The starting design is a helical minibinder of 86 residues, set against a DUF6477 family protein from Planktomarina.

Target sequence: MRHIELRLNTLKRPKLMLEAARNGLASYDPSRHLPGLLGGSLHRSKTGQLDCLLDIEETYNRLRKEKRAEYSPARHIRYLIAILAEYSSLKKT

Starting design: SRRELRREYLRRAARVFPFKGEAAMRLVAEILRASERPGISPEERRFYEELADEVVLLYFRAIRDSLPPDLRRELEEFIAEMEALQ

Co-folded model of the target and the binder:
């Protein structure tokens, strides 16, 4: 938990990207969406799944900062939605 | 045709901009789910992925004038970065 909180507290993203992600929470369903996001990491613990999402999101943020053609804002927001939702779920346990 | 499909998604997007951020992100999620359909061709997957990104950028442009100045500047920088990738 403290490791995850540190990673989240150092997350520096545009406020508009985070706000778009918050707007996506209402339509997020982990049973439908999480398998496609995690693939083989789906069998990991909740903390391990969140670490995986954070790793993938970090790759998208690097693509954005480096202005790479493969960057997708829609997919970046999708990972941010999942991170926010799964972190909220983890805190309740 | 793909041109007709794109136009229909963009019409739906225009109906929810700028006042319904949850509806806009729901539409983006719907388009991304279409890109993940089993058996989808790489060509179809790219079409939906690019459409989802287009809808995100159009949403940001539509809310631009309703933002406080600091958020508007952030938005304009983001849009300029994304358009440079085109």
């Amino acid at each position: 938990m403290r490791h995850i909180e540190l990673r989240l507290n150092t997350l520096k993203r545009p406020k508009l990207m985070l706000e778009a992600a918050r707007n996506g929470l209402a339509s997020y369903d982990p049973s439908r969406h999480l398998p496609g996001l995690l693939g083989g990491s789906l069998h990991r613990s909740k903390t391990g799944q969140l670490d995986c999402l954070l790793d993938i999101e970090e790759t998208y943020n690097r693509l954005r900062k480096e202005k790479r053609a493969e960057y997708s804002p829609a997919r970046h927001i999708r990972y941010l939605i999942a991170i926010l939702a799964e972190y909220s779920s983890l805190k309740k346990t | 045709s793909r041109r007709e499909l794109r136009r229909e998604y963009l019409r739906r997007a225009a109906r929810v901009f700028p006042f319904k951020g949850e509806a806009a992100m729901r539409l983006v999620a719907e388009i991304l789910r279409a890109s993940e359909r089993p058996g989808i061709s790489p060509e179809e997957r790219r079409f939906y992925e690019e459409l989802a990104d287009e809808v995100v950028l159009l949403y940001f442009r539509a809310i631009r004038d309703s933002l406080p100045p600091d958020l508007r500047r952030e938005l304009e920088e983001f849009i300029a970065e994304m358009e440079a990738l085109q």

All structures and effects described here come from computer prediction, and none has been confirmed by experiment. Below, target residues are labelled as such, and all others belong to the binder.

The binder meets the target with helices 2, 3 and 4. Helix 2 runs past target N23 and S27 toward the positively charged target R32 and R78. On helix 3, D53 hydrogen-bonds to target S72 and the backbone of target A74, while V56 rests against target A74 and I77. F60, together with L75 and F78 of helix 4, covers a hydrophobic patch at target L16 and M17. Each step modifies the best design so far, called the parent.

## Step 1: Y59K/F78M

Y59K/F78M is computed to be strongly unfavorable. Position 59 only grazes target N23, before and after. F78 lies against target M17, R64 and P73, whereas methionine keeps M17, picks up target P14 and leaves the other two. F60 also loses target L16 and M17. A flexible chain may support this patch less well than a broad ring, but either substitution could be responsible.

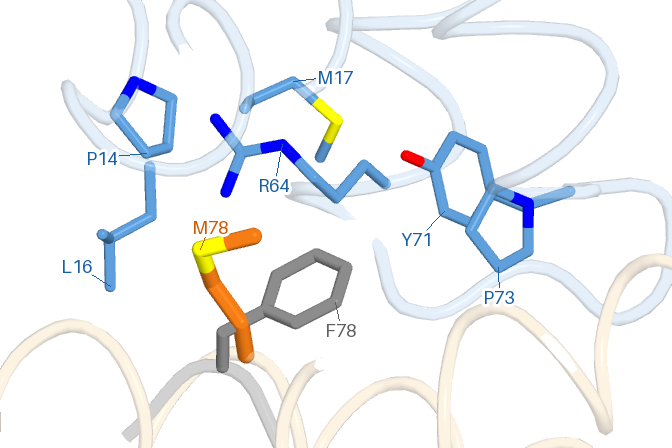
F78M with target P14, M17, R64 and P73, showing the old side chain in gray, the new one in orange and target residues in blue. Dashes in these pictures mark polar contacts in a single prediction; the text counts only contacts that most of the models share.

## Step 2: D53Q/V56W

With D53Q/V56W, predicted affinity decreases sharply. The binder can no longer be placed reliably, so its new contacts are unknown. Glutamine removes the charge from the hydrogen-bonding site at target S72 and A74, and tryptophan may be too large for valine's space beside target I77. Their effects cannot be separated.

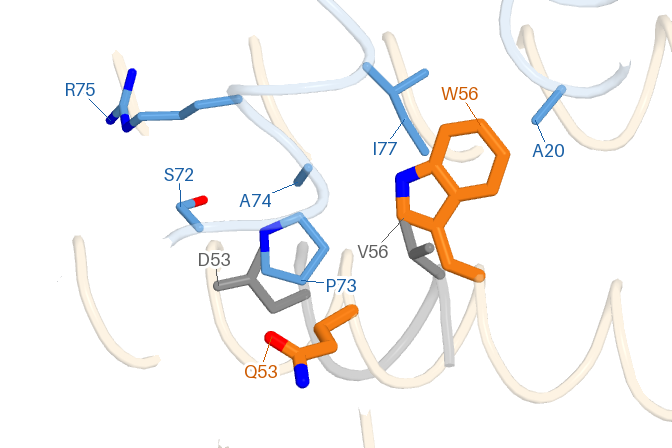
D53Q/V56W with target S72, P73, A74 and I77.

## Step 3: E49Y

E49Y leaves predicted affinity about the same. On helix 3, a salt bridge to target R75 gives way to a tyrosine lying against that arginine. Either the bridge contributes little or the ring makes up for it. The parent stays.

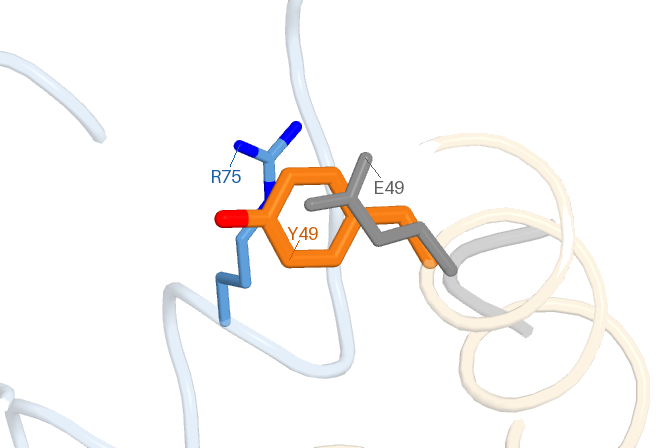
E49Y with target R75.

## Step 4: R33E

Predicted affinity increases with R33E. The original arginine on helix 2 sits close to target R32, positive against positive. Glutamate forms a salt bridge there and also touches and hydrogen-bonds to target H33. Turning repulsion into attraction is the likely source of the gain, and this design becomes the parent.

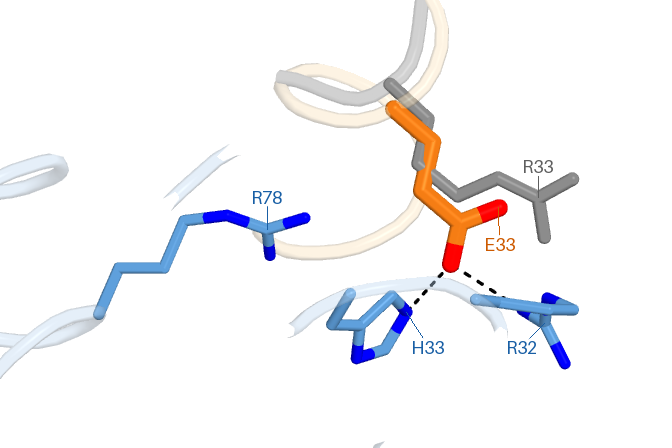
R33E with target R32, H33 and R78.

## Step 5: V28T

V28T is computed to be neutral. Valine and the similarly shaped threonine both just brush target A74 from helix 2, so the added hydroxyl probably has little to gain or disturb. Valine is retained.

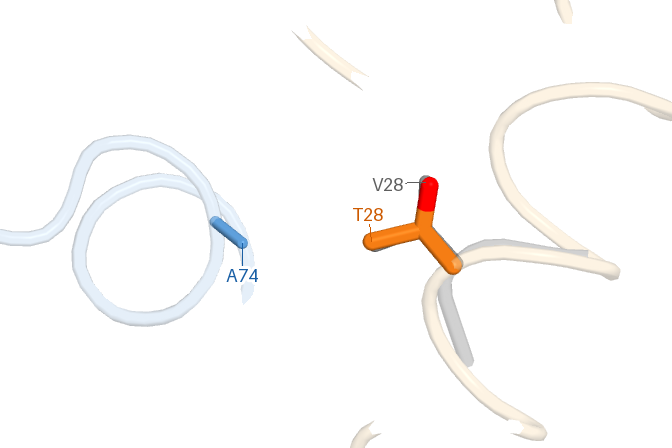
V28T with target A74.

## Step 6: D53E

D53E produces a large decrease in predicted affinity. Glutamate keeps the hydrogen bonds to target S72 and A74 and lies more closely against A74, while S35 gains a hydrogen bond to target R75. These contacts do not explain the loss. The extra methylene may fit this parent poorly, a reminder that preserving charge does not guarantee an equivalent residue.

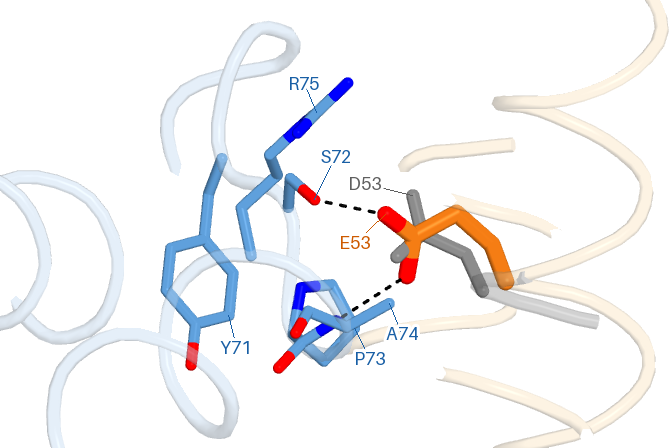
D53E with target S72, P73, A74 and R75.

## Step 7: A29L/E77R

The pair A29L/E77R is computed to be favorable. On helix 2, alanine scarcely reaches target S27 and R78, whereas leucine settles against both and against target I81. Nearby, V28 closes on target A74 and L32 on target R75. Position 77 on helix 4 has no lasting target contact in either form. Better filling at position 29 is a plausible explanation, though neither substitution is tested alone. Both are carried forward.

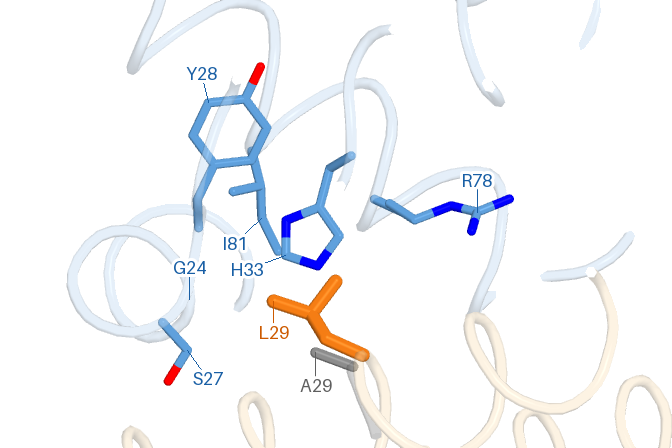
A29L with target S27, R78 and I81.

## Step 8: V28I/L32D

Predicted affinity decreases with V28I/L32D. L32 on helix 2 spans target A74, R75 and R78, but aspartate keeps only R78 and forms no salt bridge. Isoleucine loosens the contact of position 28 with target A74, and E36 replaces E49 as the salt-bridge partner of target R75. Arginines have nonpolar stems as well as charged tips, so leucine may suit this spot better than an acid, although V28I could share the blame.

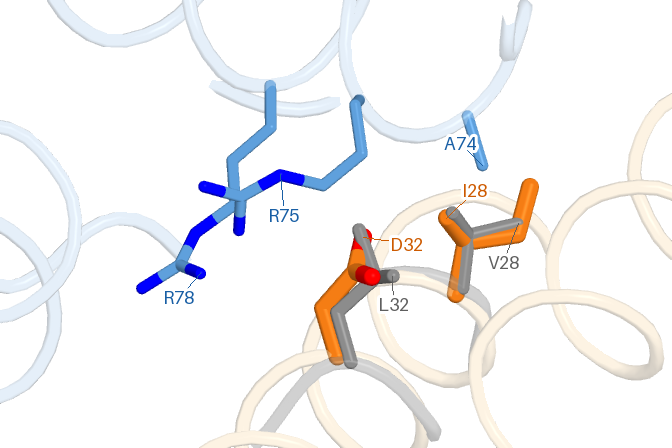
V28I/L32D with target A74, R75 and R78.

## Step 9: D53E/L85P

D53E/L85P is computed to be unfavorable. Glutamate again keeps its hydrogen bonds but now leaves target P73. L85, at the end of helix 4, rests against target K67 and R68, and proline gives up both. E74 and E81 on the same helix also lose contacts. Proline may disturb the helix end, but D53E was costly by itself in an earlier parent and could account for the decline.

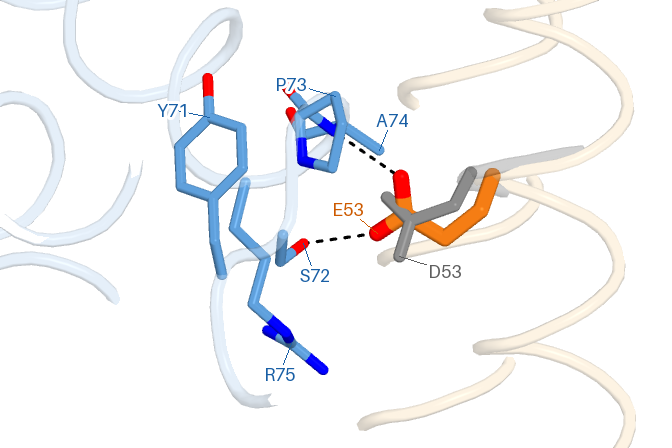
D53E with target Y71, S72, P73 and A74.

## Step 10: S35A

S35A makes no appreciable difference to predicted affinity. Neither side chain holds a steady contact with the target from this helix 2 position, and a new contact between F78 and target Y71 brings no evident benefit. Serine stays.

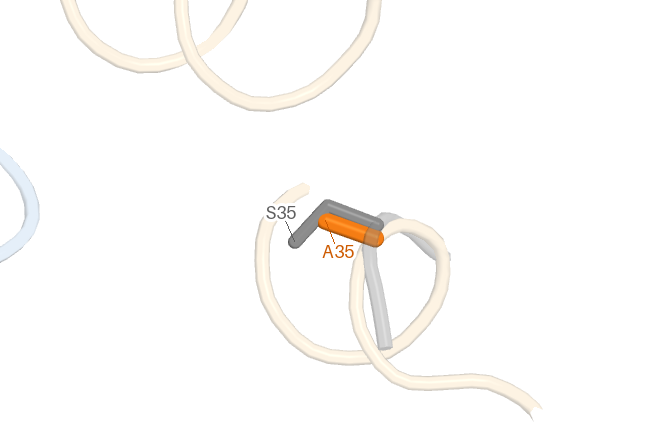
S35A, with no target residue near enough to be drawn.

## Step 11: R26K/E49R

R26K/E49R comes out level with the parent in predicted affinity. Lysine touches target S27 just as arginine does. R49 replaces the salt bridge to target R75 with a like-charge contact, lying against that residue. Tolerance of this reversal suggests that the bridge is dispensable. Neither substitution is kept.

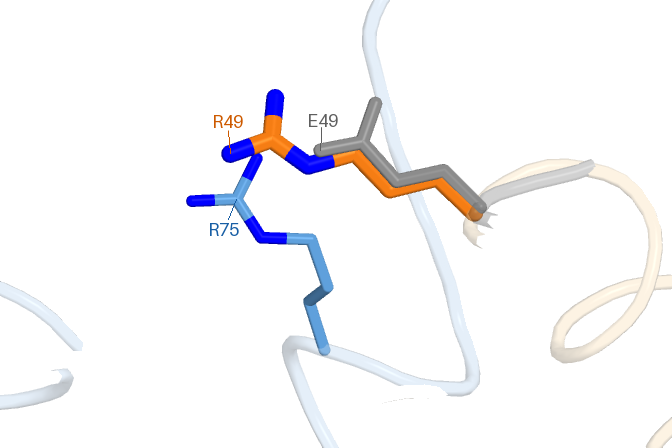
E49R with target R75.

## Step 12: E49H

For E49H, predicted affinity is essentially unchanged. Histidine rests against target R75 without the salt bridge, much as tyrosine does. Position 49 appears to accept very different chemistries, and the parent keeps its glutamate.

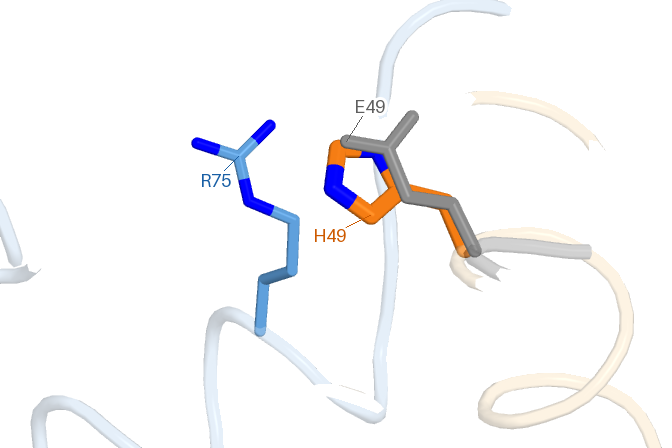
E49H with target R75.

## Step 13: L5R

The computed effect of L5R is negligible. This helix 1 position makes no stable contact with the target before or after, which probably explains the indifference. The substitution is dropped.

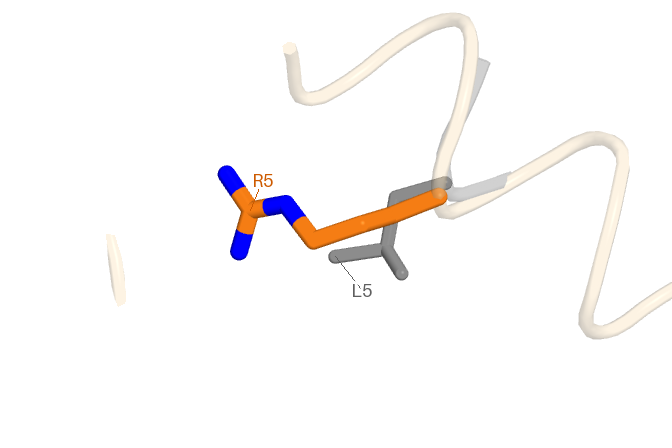
L5R, with no target residue in drawing range.

## Step 14: E22R

Predicted affinity holds steady with E22R. Both long side chains lie against target N23 from helix 2. That partner is uncharged, so the sign of the binder's charge seems to matter little here. The parent is unchanged.

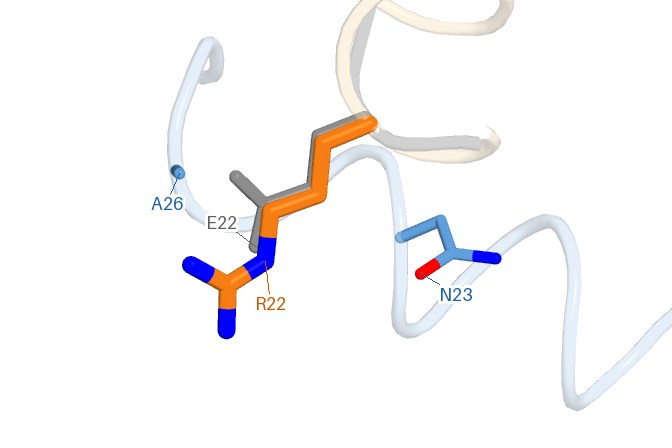
E22R with target N23 and A26.

## Step 15: L75I

L75I increases predicted affinity. Both isomers touch target L16, but the surroundings rearrange: I63 and F78 now also meet L16, and F78 reaches target P14. Meanwhile F60 leaves target A20, L71 leaves target K15, and E74 leaves target P14. Isoleucine branches nearer the backbone, which may let the hydrophobic cluster close more snugly around target L16. This design is the new parent.

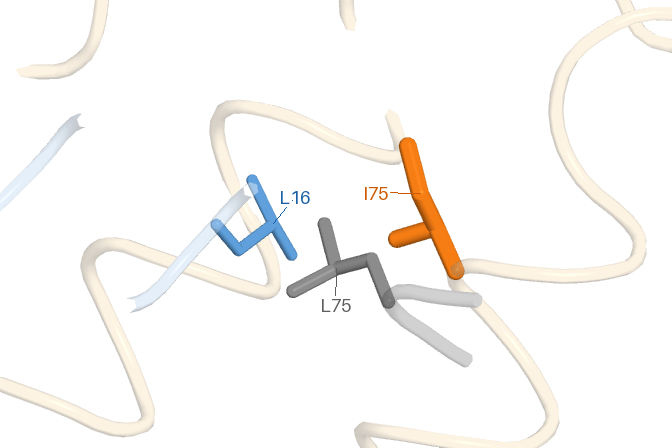
L75I with target L16.

## Step 16: L29F/D53E

L29F/D53E is computed to be roughly neutral. Phenylalanine keeps leucine's partners and adds target Y28 and H33, while R26, V28 and E33 each lose some contact. E53 keeps its hydrogen bonds but leaves target P73, and E74 gains a salt bridge to target K15. The earlier cost of D53E is not apparent, so it may be offset here or depend on the surrounding sequence. The pair is not adopted.

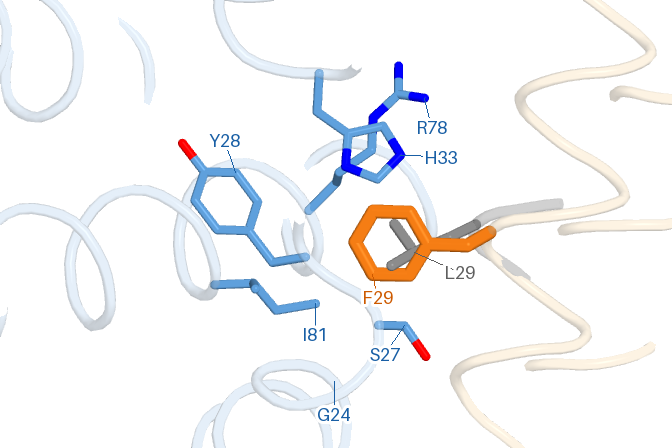
L29F with target S27, Y28, H33, R78 and I81.

## Step 17: L29Y

L29Y barely moves predicted affinity. Tyrosine extends leucine's contacts to target G24 and H33, and a few new contacts form elsewhere. However, R26, V28 and L32 draw away from target S27, A74 and R75, respectively. The ring seems to gain about as much as it displaces, and leucine remains.

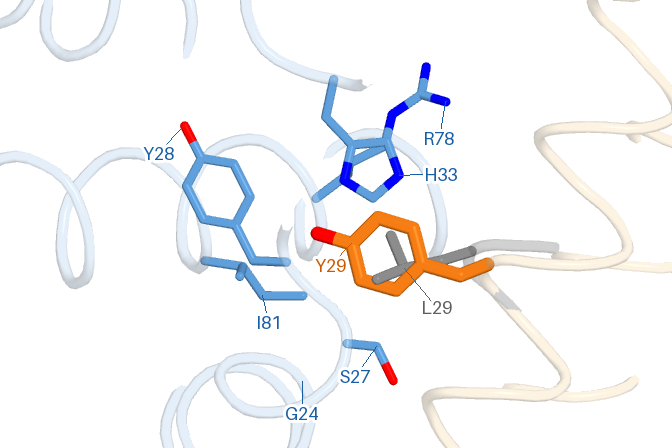
L29Y with target G24, S27, H33, R78 and I81.

## The resulting design

The best design is the one from step 15, carrying A29L/R33E/L75I/E77R. Its predicted affinity is far higher than that of the start, and its interface is modelled with confidence.

Final design: SRRELRREYLRRAARVFPFKGEAAMRLVLEILEASERPGISPEERRFYEELADEVVLLYFRAIRDSLPPDLRREIERFIAEMEALQ

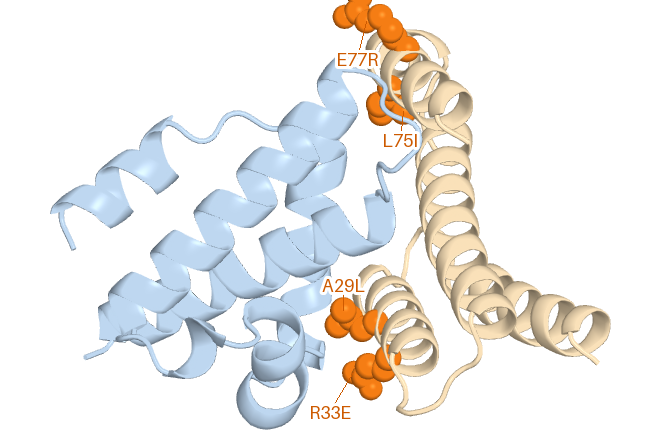
The final complex, with the target in pale blue, the binder in pale orange and the side chains that differ from the start as orange spheres.

## What this target wants from a binder

The predictions favor a close-fitting hydrophobic cluster over target P14, L16 and M17, built from F60, I63, I75 and F78, with isoleucine preferred to leucine at position 75. Along helix 2, they favor glutamate at position 33, facing target R32 and H33, and nonpolar side chains at 29 and 32, against target R78 and its neighbors. Leucine is enough at 29, where aromatic rings bring no clear gain. On helix 3, aspartate at 53 is the safest partner for target S72 and A74, with the compact V56 beside it. M25, E36, M82 and L85 also line the modelled interface, though their individual importance is untested.

The predictions argue against arginine at position 33 and call for caution with glutamate at 53. They also disfavor Y59K/F78M, D53Q/V56W, V28I/L32D and D53E/L85P, each judged only as a pair. Positions 5, 22, 26, 35 and 49 tolerate the substitutions tried, so a visible contact, even a salt bridge, need not add to predicted affinity.